# Reading side-chain swaps at an antibody interface

An isoleucine at the end of a helix marks this site on a nuclear transport factor 2 family protein from Planococcus. With nearby valines, it forms a hydrophobic patch bordered by charged residues.

Target: MANVNSEKFFKEMNVAFVIGDLDFIEKHIADDVVWKMEGEETIEGKQQFLDYVGSMDSDHDVKVTIDHVRSDGLHATVTGKMTIDDKKGLVKSYSYQDIYEMDREEAGKIVSLTSTTQEES

Starting antibody Fv: VH: QVQLVQSGAEVKKPGSSVKVSCKASGGTSSSFLFSWVRQAPGQGLEYLGYIISEHGSTNYNEKFKGRVTITADKSTSTAYMELSSLRSEDTAVYYCARVDISDYLMGNLKAVWGQGTMVTVSS VL: DVVMTQSPLSLPVTLGQPASISCRSSQSRNAYLLKNYLNWFQQRPGQSPRRLIYKASNRDSGVPDRFSGSGSGTDFTLKISRVEAEDVGVYYCMQHVHHPHTFGQGTKLEIK

Here is the predicted structure of the unmutated complex.
Amino acid sequence: MANVNSEKFFKEMNVAFVIGDLDFIEKHIADDVVWKMEGEETIEGKQQFLDYVGSMDSDHDVKVTIDHVRSDGLHATVTGKMTIDDKKGLVKSYSYQDIYEMDREEAGKIVSLTSTTQEES
Amino acid sequence: QVQLVQSGAEVKKPGSSVKVSCKASGGTSSSFLFSWVRQAPGQGLEYLGYIISEHGSTNYNEKFKGRVTITADKSTSTAYMELSSLRSEDTAVYYCARVDISDYLMGNLKAVWGQGTMVTVSS
Amino acid sequence: DVVMTQSPLSLPVTLGQPASISCRSSQSRNAYLLKNYLNWFQQRPGQSPRRLIYKASNRDSGVPDRFSGSGSGTDFTLKISRVEAEDVGVYYCMQHVHHPHTFGQGTKLEIK
């Protein structure tokens, strides 16, 4: 096991989002974590991070897939697709890229997440 | 359409172990979450834990730590739950449920449930 | 563990009348998030559980519109506008925002 911040860790993180295991998410983000999203204000701090994750619109269904995960232990890139269904006939699709920075190569915590999205038509 | 078929009813003595299987048929995805829930006669539902089939990661309800083991065999699309050191209060119907996590629906855990397996622990 | 407390535990209802079941979470920290991870299940006699409501208020496919869910914070409600004979069974709320996932004690709905 060369790297616990590897592909497996990021897949476990995505499962935590799907099943609602915010305890897992909280354990693996730093207290001073920063989330940079293109075109939006930067989110700073663990509580603000968790608040944003949990604020997903309850009236929409969000489907997320992972196309690719690459990690060197300190940095990881996750790419995939996201669809948002407003359940009123409008479905929007996006491709996304998340770039993670970890505080250390093994058993690390996320200190920075940079997200970009591009709407697909 | 995915169907889950669980192994048959079991009668066990206190102190022994039981291993219940849950086989999925149908579907095209290769990444699943299998969870296990039990229900004692006349009682409510109680969560035991889950396994992610792709890489074998598990998460257990601490109440059962040390006694429950959840495994999966990707080649047969089968999950297993083993409960050791059985007691009479472990008498219950054990359900498996499977969620396809290859294309996640965030916040929406749409599961297919097995038919349940009655496990009776008596001396 | 997060305790989900249901009320009432036994609910006899006359056919055609409304029914209401409450569910309260013991966890108040980050409670505004709970509605996104709050499910309601129905278990008819002799059957496996069936999901009715997800994200506190969204009906699963095939669930009649006489079922509705509402609530926020730590307090949630499942309502049946007009009870039918097929609605007999036990209803559970369930949270999956914290591990372990936990169910309420169940509310047994019966026709009186």

All structures and outcomes here come from computation, not experiment. Numbering is sequential along each chain. Antibody residues are marked heavy or light, and all others belong to the target. Each mutant is built on, and compared with, the best design so far, called the working design.

## Mutant 1

Could you help me check whether heavy p.Ser57Tyr / light p.Tyr54Asn makes a better binder than the starting design?

No, it is predicted to be a poorer binder. Heavy Ser57 in CDR-H2 hydrogen-bonds to Glu12, and light Tyr54 in the framework to Asp61 and Lys87. The mutant cannot be placed reliably, so its contacts are unknown, and neither swap can be blamed alone.

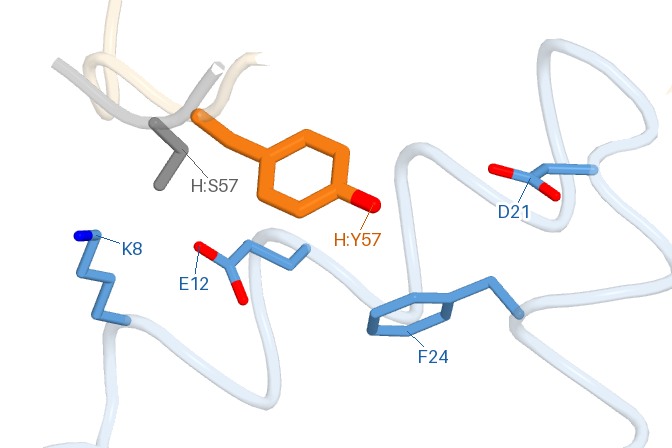
Heavy p.Ser57Tyr is shown near target Lys8, Glu12, Asp21 and Phe24, with the old side chain gray, the new one orange and the target's residues blue. These views use one predicted model apiece and draw its polar contacts as dashes; the description keeps to bonds found in a majority of the models.

## Mutant 2

Is heavy p.Ile101Leu / light p.Asn36His affinity-enhancing, affinity-reducing or neutral?

Neutral, by prediction, so neither swap is kept. Heavy Ile101 rests against Val15, whereas leucine only grazes that patch. Light Asn36 hydrogen-bonds to the backbone of Gly54 and Met56; histidine keeps the Gly54 bond and reaches Asp51. Losses elsewhere, including heavy Glu54's salt bridge to Lys11, may offset the new contacts.

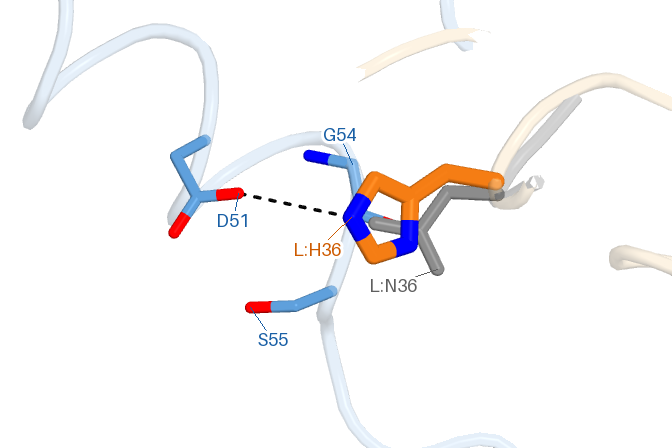
Light p.Asn36His is shown with target Asp51, Gly54 and Ser55, the old binder laid onto the new pose.

## Mutant 3

Is light p.Tyr54Ser a stronger binder than the working design?

No, it is modelled as weaker, and no dependable pose emerges. Serine, like asparagine earlier, is probably too short to reach Asp61 and Lys87 as tyrosine does. Losing the ring may also unsettle the neighboring loops.

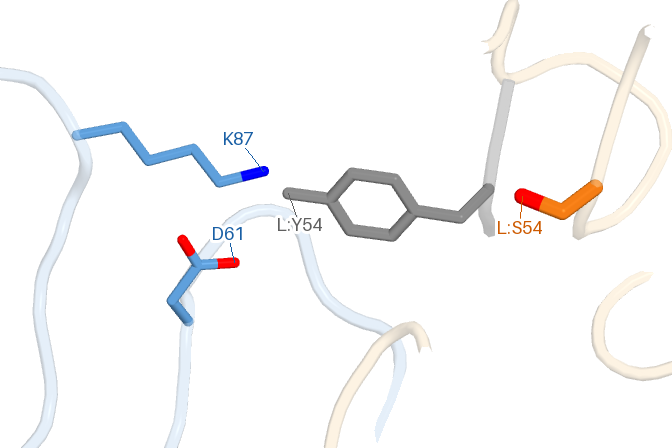
Light p.Tyr54Ser is shown with target Asp61 and Lys87.

## Mutant 4

Does heavy p.Asn108Asp compromise binding?

No, its predicted binding matches the working design, which stays unchanged. Heavy Asn108 in CDR-H3 has no lasting target contact, and aspartate merely brushes Val18, so the added charge seems to find no partner.

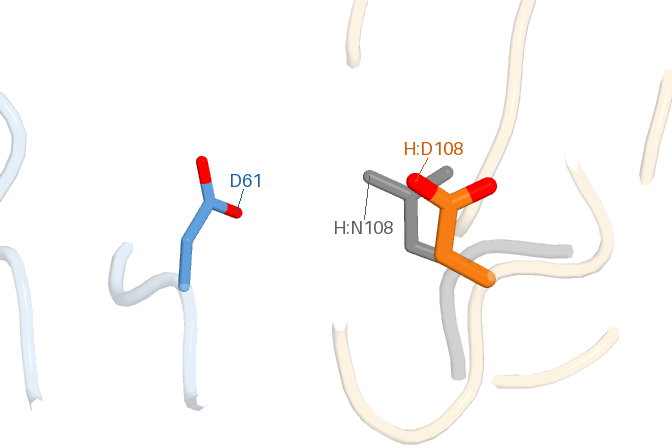
Heavy p.Asn108Asp is shown with target Asp61.

## Mutant 5

Could you check whether light p.Tyr32His gives a better binder?

Yes, a far better one by prediction, and it becomes the working design. Both rings at this CDR-L1 position hydrogen-bond to Asp51 and lie against it. Light Leu33 now also meets Asp51, while contacts with Thr65 and Lys87 disappear elsewhere. The smaller ring may let the loop settle against the helix, though the contacts hardly explain so large a gain.

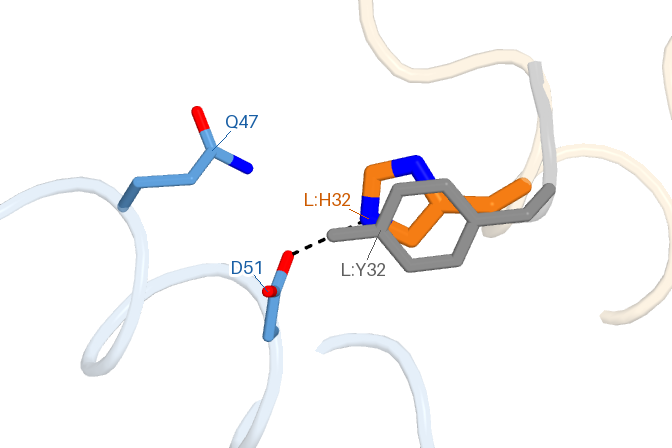
Light p.Tyr32His is shown with target Gln47 and Asp51, the old binder laid onto the new pose.

## Mutant 6

Does heavy p.Asp103Glu / heavy p.Met106Ile enhance affinity, reduce it or leave it alone?

It enhances computed affinity, and both CDR-H3 swaps carry forward. Heavy position 103 trades a salt bridge with Lys63 for simple packing. Heavy Met106 touches Phe17 and makes a backbone hydrogen bond to Val18, whereas isoleucine sits against Met56 and Val62. The branched side chain may suit those hydrophobic neighbors, but this pair alone cannot assign credit.

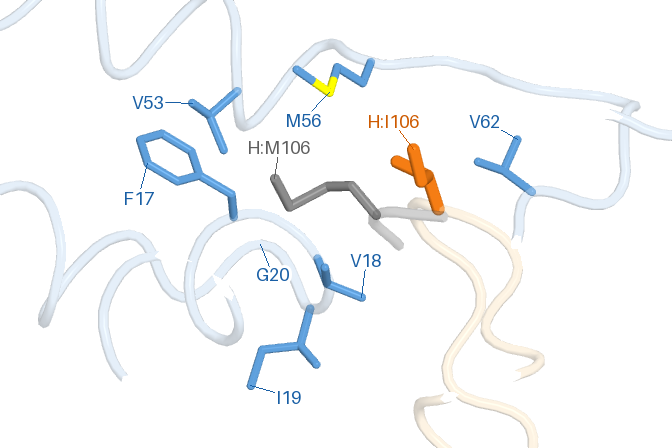
Heavy p.Met106Ile is shown among target residues including Phe17, Val18, Met56 and Val62.

## Mutant 7

Is heavy p.Ser57Thr / heavy p.Tyr104Gln a stronger binder?

No, it is predicted to be equivalent and is set aside. Threonine preserves serine's hydrogen bond to Glu12, as another small hydroxyl residue might. Glutamine loses tyrosine's bond to the Val18 backbone but still lies against Val18 and adds Val64. A new backbone bond between heavy Ile106 and Val62 may help compensate.

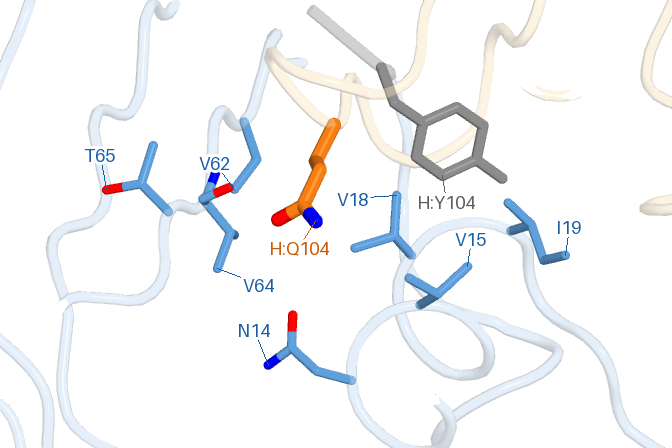
Heavy p.Tyr104Gln is shown among target residues including Val15, Val18, Ile19 and Val64.

## Mutant 8

Does heavy p.Glu103Asp compromise binding?

No, modelled binding is on par, so glutamate stays. Glutamate leans on Lys63, while aspartate only skims Val62 and Lys63. Since undoing this swap costs nothing evident, heavy Ile106 probably accounts for the gain in mutant 6.

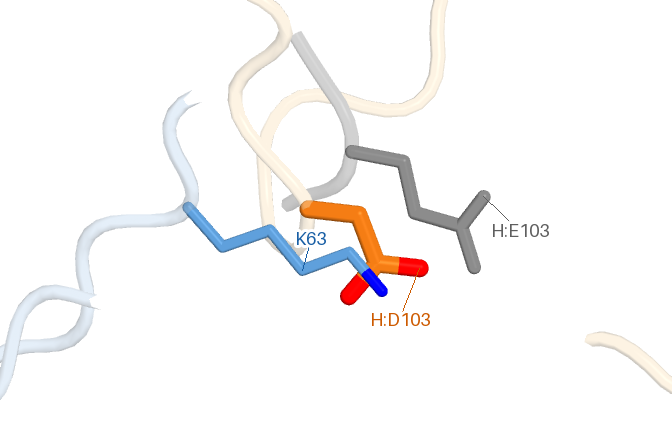
Heavy p.Glu103Asp is shown with target Lys63.

## Mutant 9

Would you judge heavy p.Ser31Asn / light p.His98Arg a better binder than the working design?

No, it is predicted to be far poorer. Heavy position 31 makes no persistent contact either way. In CDR-L3, light His98 hydrogen-bonds to Asp23 and nestles against it. Arginine forms a salt bridge there, but light Arg29 loses its own bridge to Asp23, and light Tyr37 its bond to Gly20. Arginine may be displacing its neighbors, although it is not tested alone.

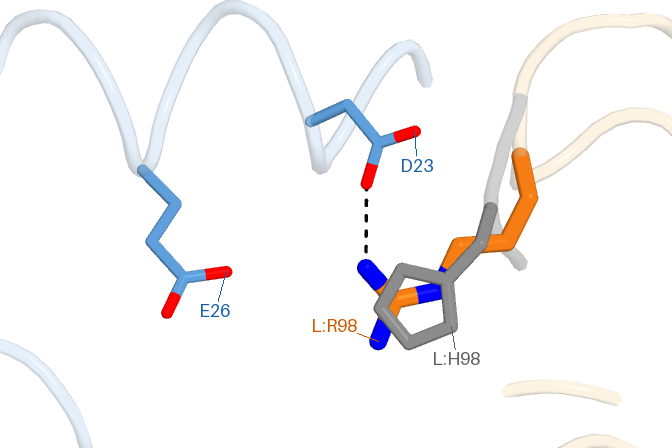
Light p.His98Arg is shown with target Asp23 and Glu26.

## Mutant 10

How would you classify light p.Tyr37Asn: affinity-enhancing, affinity-reducing or neutral?

Strongly affinity-reducing in the model. Light Tyr37 in CDR-L1 hydrogen-bonds to the Gly20 backbone and covers Gly20, Leu22 and Gly54. Glycines leave backbone exposed, which suits a broad ring. Asparagine scarcely reaches them, probably leaving a gap.

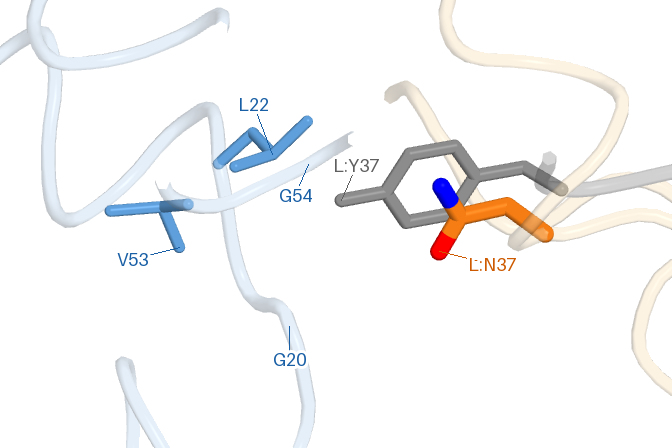
Light p.Tyr37Asn is shown with target Gly20, Leu22, Val53 and Gly54.

## Mutant 11

Is heavy p.Ser57Trp a stronger binder?

No, it is expected to be weaker. Tryptophan presses against Glu12 and Val15 but gives up serine's hydrogen bond to Glu12, and light Tyr37 loses its bond to Gly20. Together with the threonine and tyrosine mutants, this suggests a position suited to a small hydroxyl side chain.

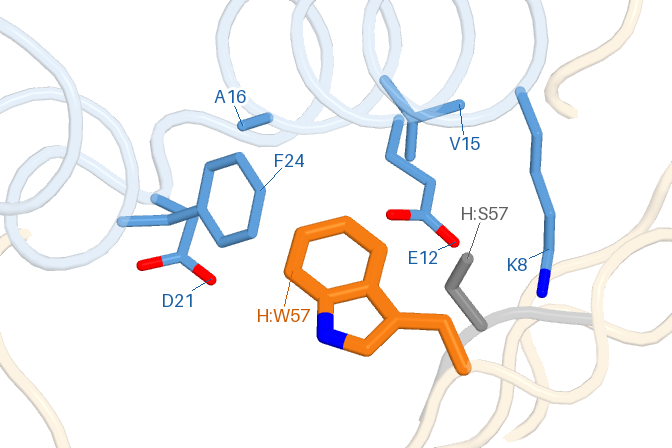
Heavy p.Ser57Trp is shown among target residues including Lys8, Glu12 and Val15.

## Mutant 12

Does heavy p.Ser102Ile / light p.Asn36Ile compromise binding?

Yes, severely, according to the prediction. Heavy Ser102 in CDR-H3 lightly touches Lys63 and Val64, and light Asn36 in CDR-L1 bonds to the Gly54 backbone. Isoleucine adds bulk at the first position and cannot offer a side-chain hydrogen bond at the second. Either could matter, but the mutant's pose is too uncertain to tell.

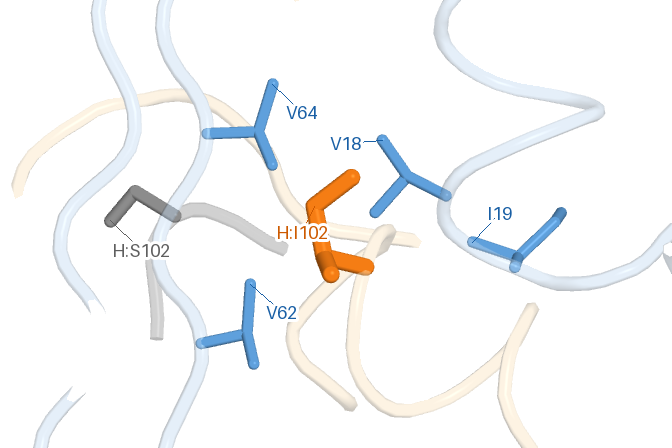
Heavy p.Ser102Ile is shown with target Val18, Ile19, Val62 and Val64, the mutant laid onto the earlier design's pose.

## Mutant 13

Can you tell me whether heavy p.Ile101Leu / light p.Val97Leu makes a better binder?

Yes, it is predicted to be better, and both swaps join the working design. Heavy position 101 stays in only glancing contact with the patch around Val15. In CDR-L3, light Val97 hardly reaches Leu22, whereas the longer leucine packs against it. That fit is a plausible cause, since the heavy swap also appears in neutral mutant 2, but neither swap is isolated.

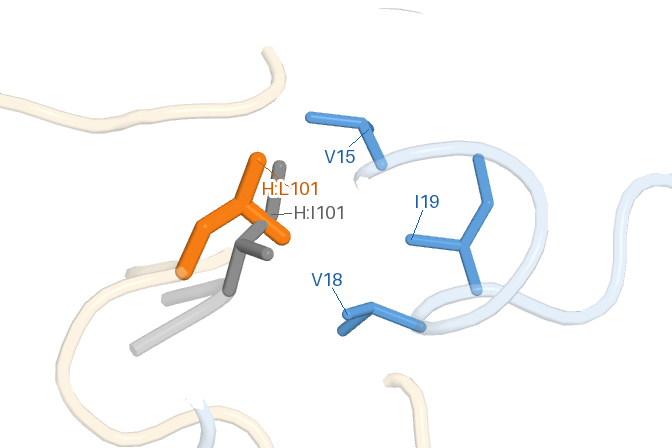
Heavy p.Ile101Leu is shown with target Val15, Val18 and Ile19.

## Mutant 14

Is heavy p.Tyr104Phe / heavy p.Leu109Tyr affinity-enhancing, affinity-reducing or neutral?

Affinity-reducing, as computed. Lacking the hydroxyl, heavy Phe104 loses the bond to the Val18 backbone and lies instead against Asp61, Val62, Lys63 and Thr83. Heavy Tyr109 contacts Ile19, as leucine does, and light His98 loses its bond to Asp23. Mutant 7 tolerates losing the same Val18 bond, so the shifted ring or the bulk at heavy position 109 may matter more.

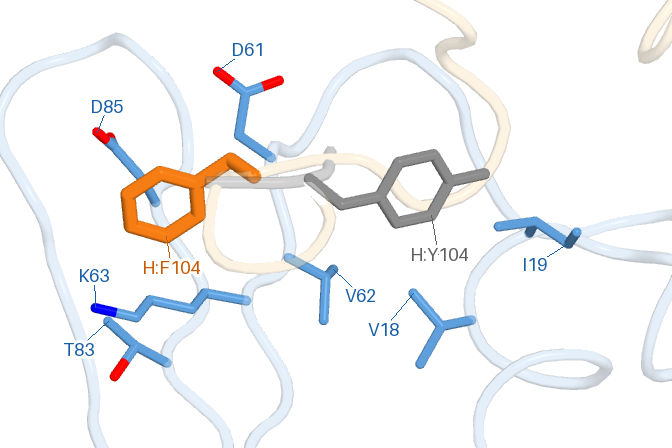
Heavy p.Tyr104Phe is shown among target residues including Val18, Asp61, Val62, Lys63 and Thr83.

## Mutant 15

Is heavy p.Ser102Trp a stronger binder?

No, it is predicted to be far weaker. Serine just grazes Lys63, while tryptophan meets Val15, Val18 and Ile66, and light His98 loses its bond to Asp23. Despite the added hydrophobic contact, the large ring may wedge the antibody out of position, a reading consistent with the isoleucine in mutant 12.

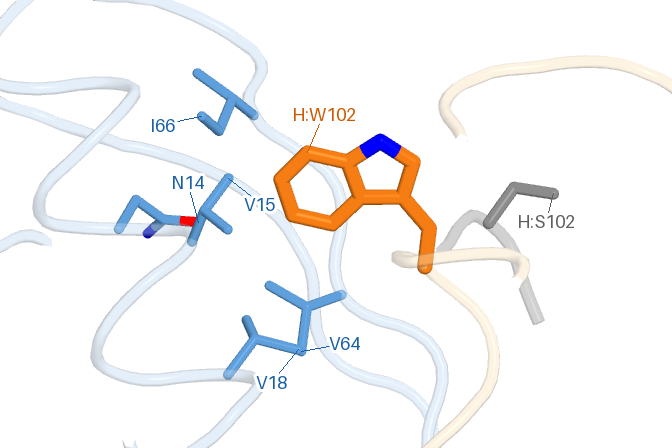
Heavy p.Ser102Trp is shown with target Asn14, Val15, Val18, Val64 and Ile66.

## What this target wants

The best design is mutant 13, predicted to bind far better than the start. It carries heavy p.Ile101Leu / p.Asp103Glu / p.Met106Ile and light p.Tyr32His / p.Val97Leu.

Final sequence: VH: QVQLVQSGAEVKKPGSSVKVSCKASGGTSSSFLFSWVRQAPGQGLEYLGYIISEHGSTNYNEKFKGRVTITADKSTSTAYMELSSLRSEDTAVYYCARVDLSEYLIGNLKAVWGQGTMVTVSS VL: DVVMTQSPLSLPVTLGQPASISCRSSQSRNAHLLKNYLNWFQQRPGQSPRRLIYKASNRDSGVPDRFSGSGSGTDFTLKISRVEAEDVGVYYCMQHLHHPHTFGQGTKLEIK

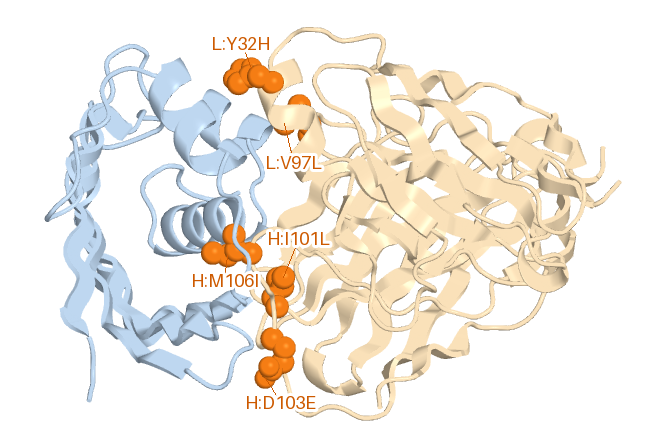
The whole final complex is shown with the target pale blue, the binder pale orange and the side chains that differ from the start as orange spheres.

The predictions favor medium-sized aliphatic side chains on the hydrophobic surface: heavy Ile52 on Val15, heavy Leu109 on Ile19, heavy Ile106 on Val62 and light Leu97 on Leu22. They also favor rings that can hydrogen-bond, with light His32 at Asp51, light Tyr37 across Gly20 and Gly54, and light His98 at Asp23.

Heavy position 57 appears to need a small hydroxyl residue for Glu12, and light position 36 a donor for the Gly54 backbone. Heavy position 103 accepts either acid, and heavy position 104 seems to accept tyrosine or glutamine against Val18.

The models argue against bulk at heavy positions 57 and 102 and against shortening light Tyr37 or light Tyr54. Less certainly, they disfavor arginine at light position 98, where a new salt bridge comes with the loss of neighboring bonds.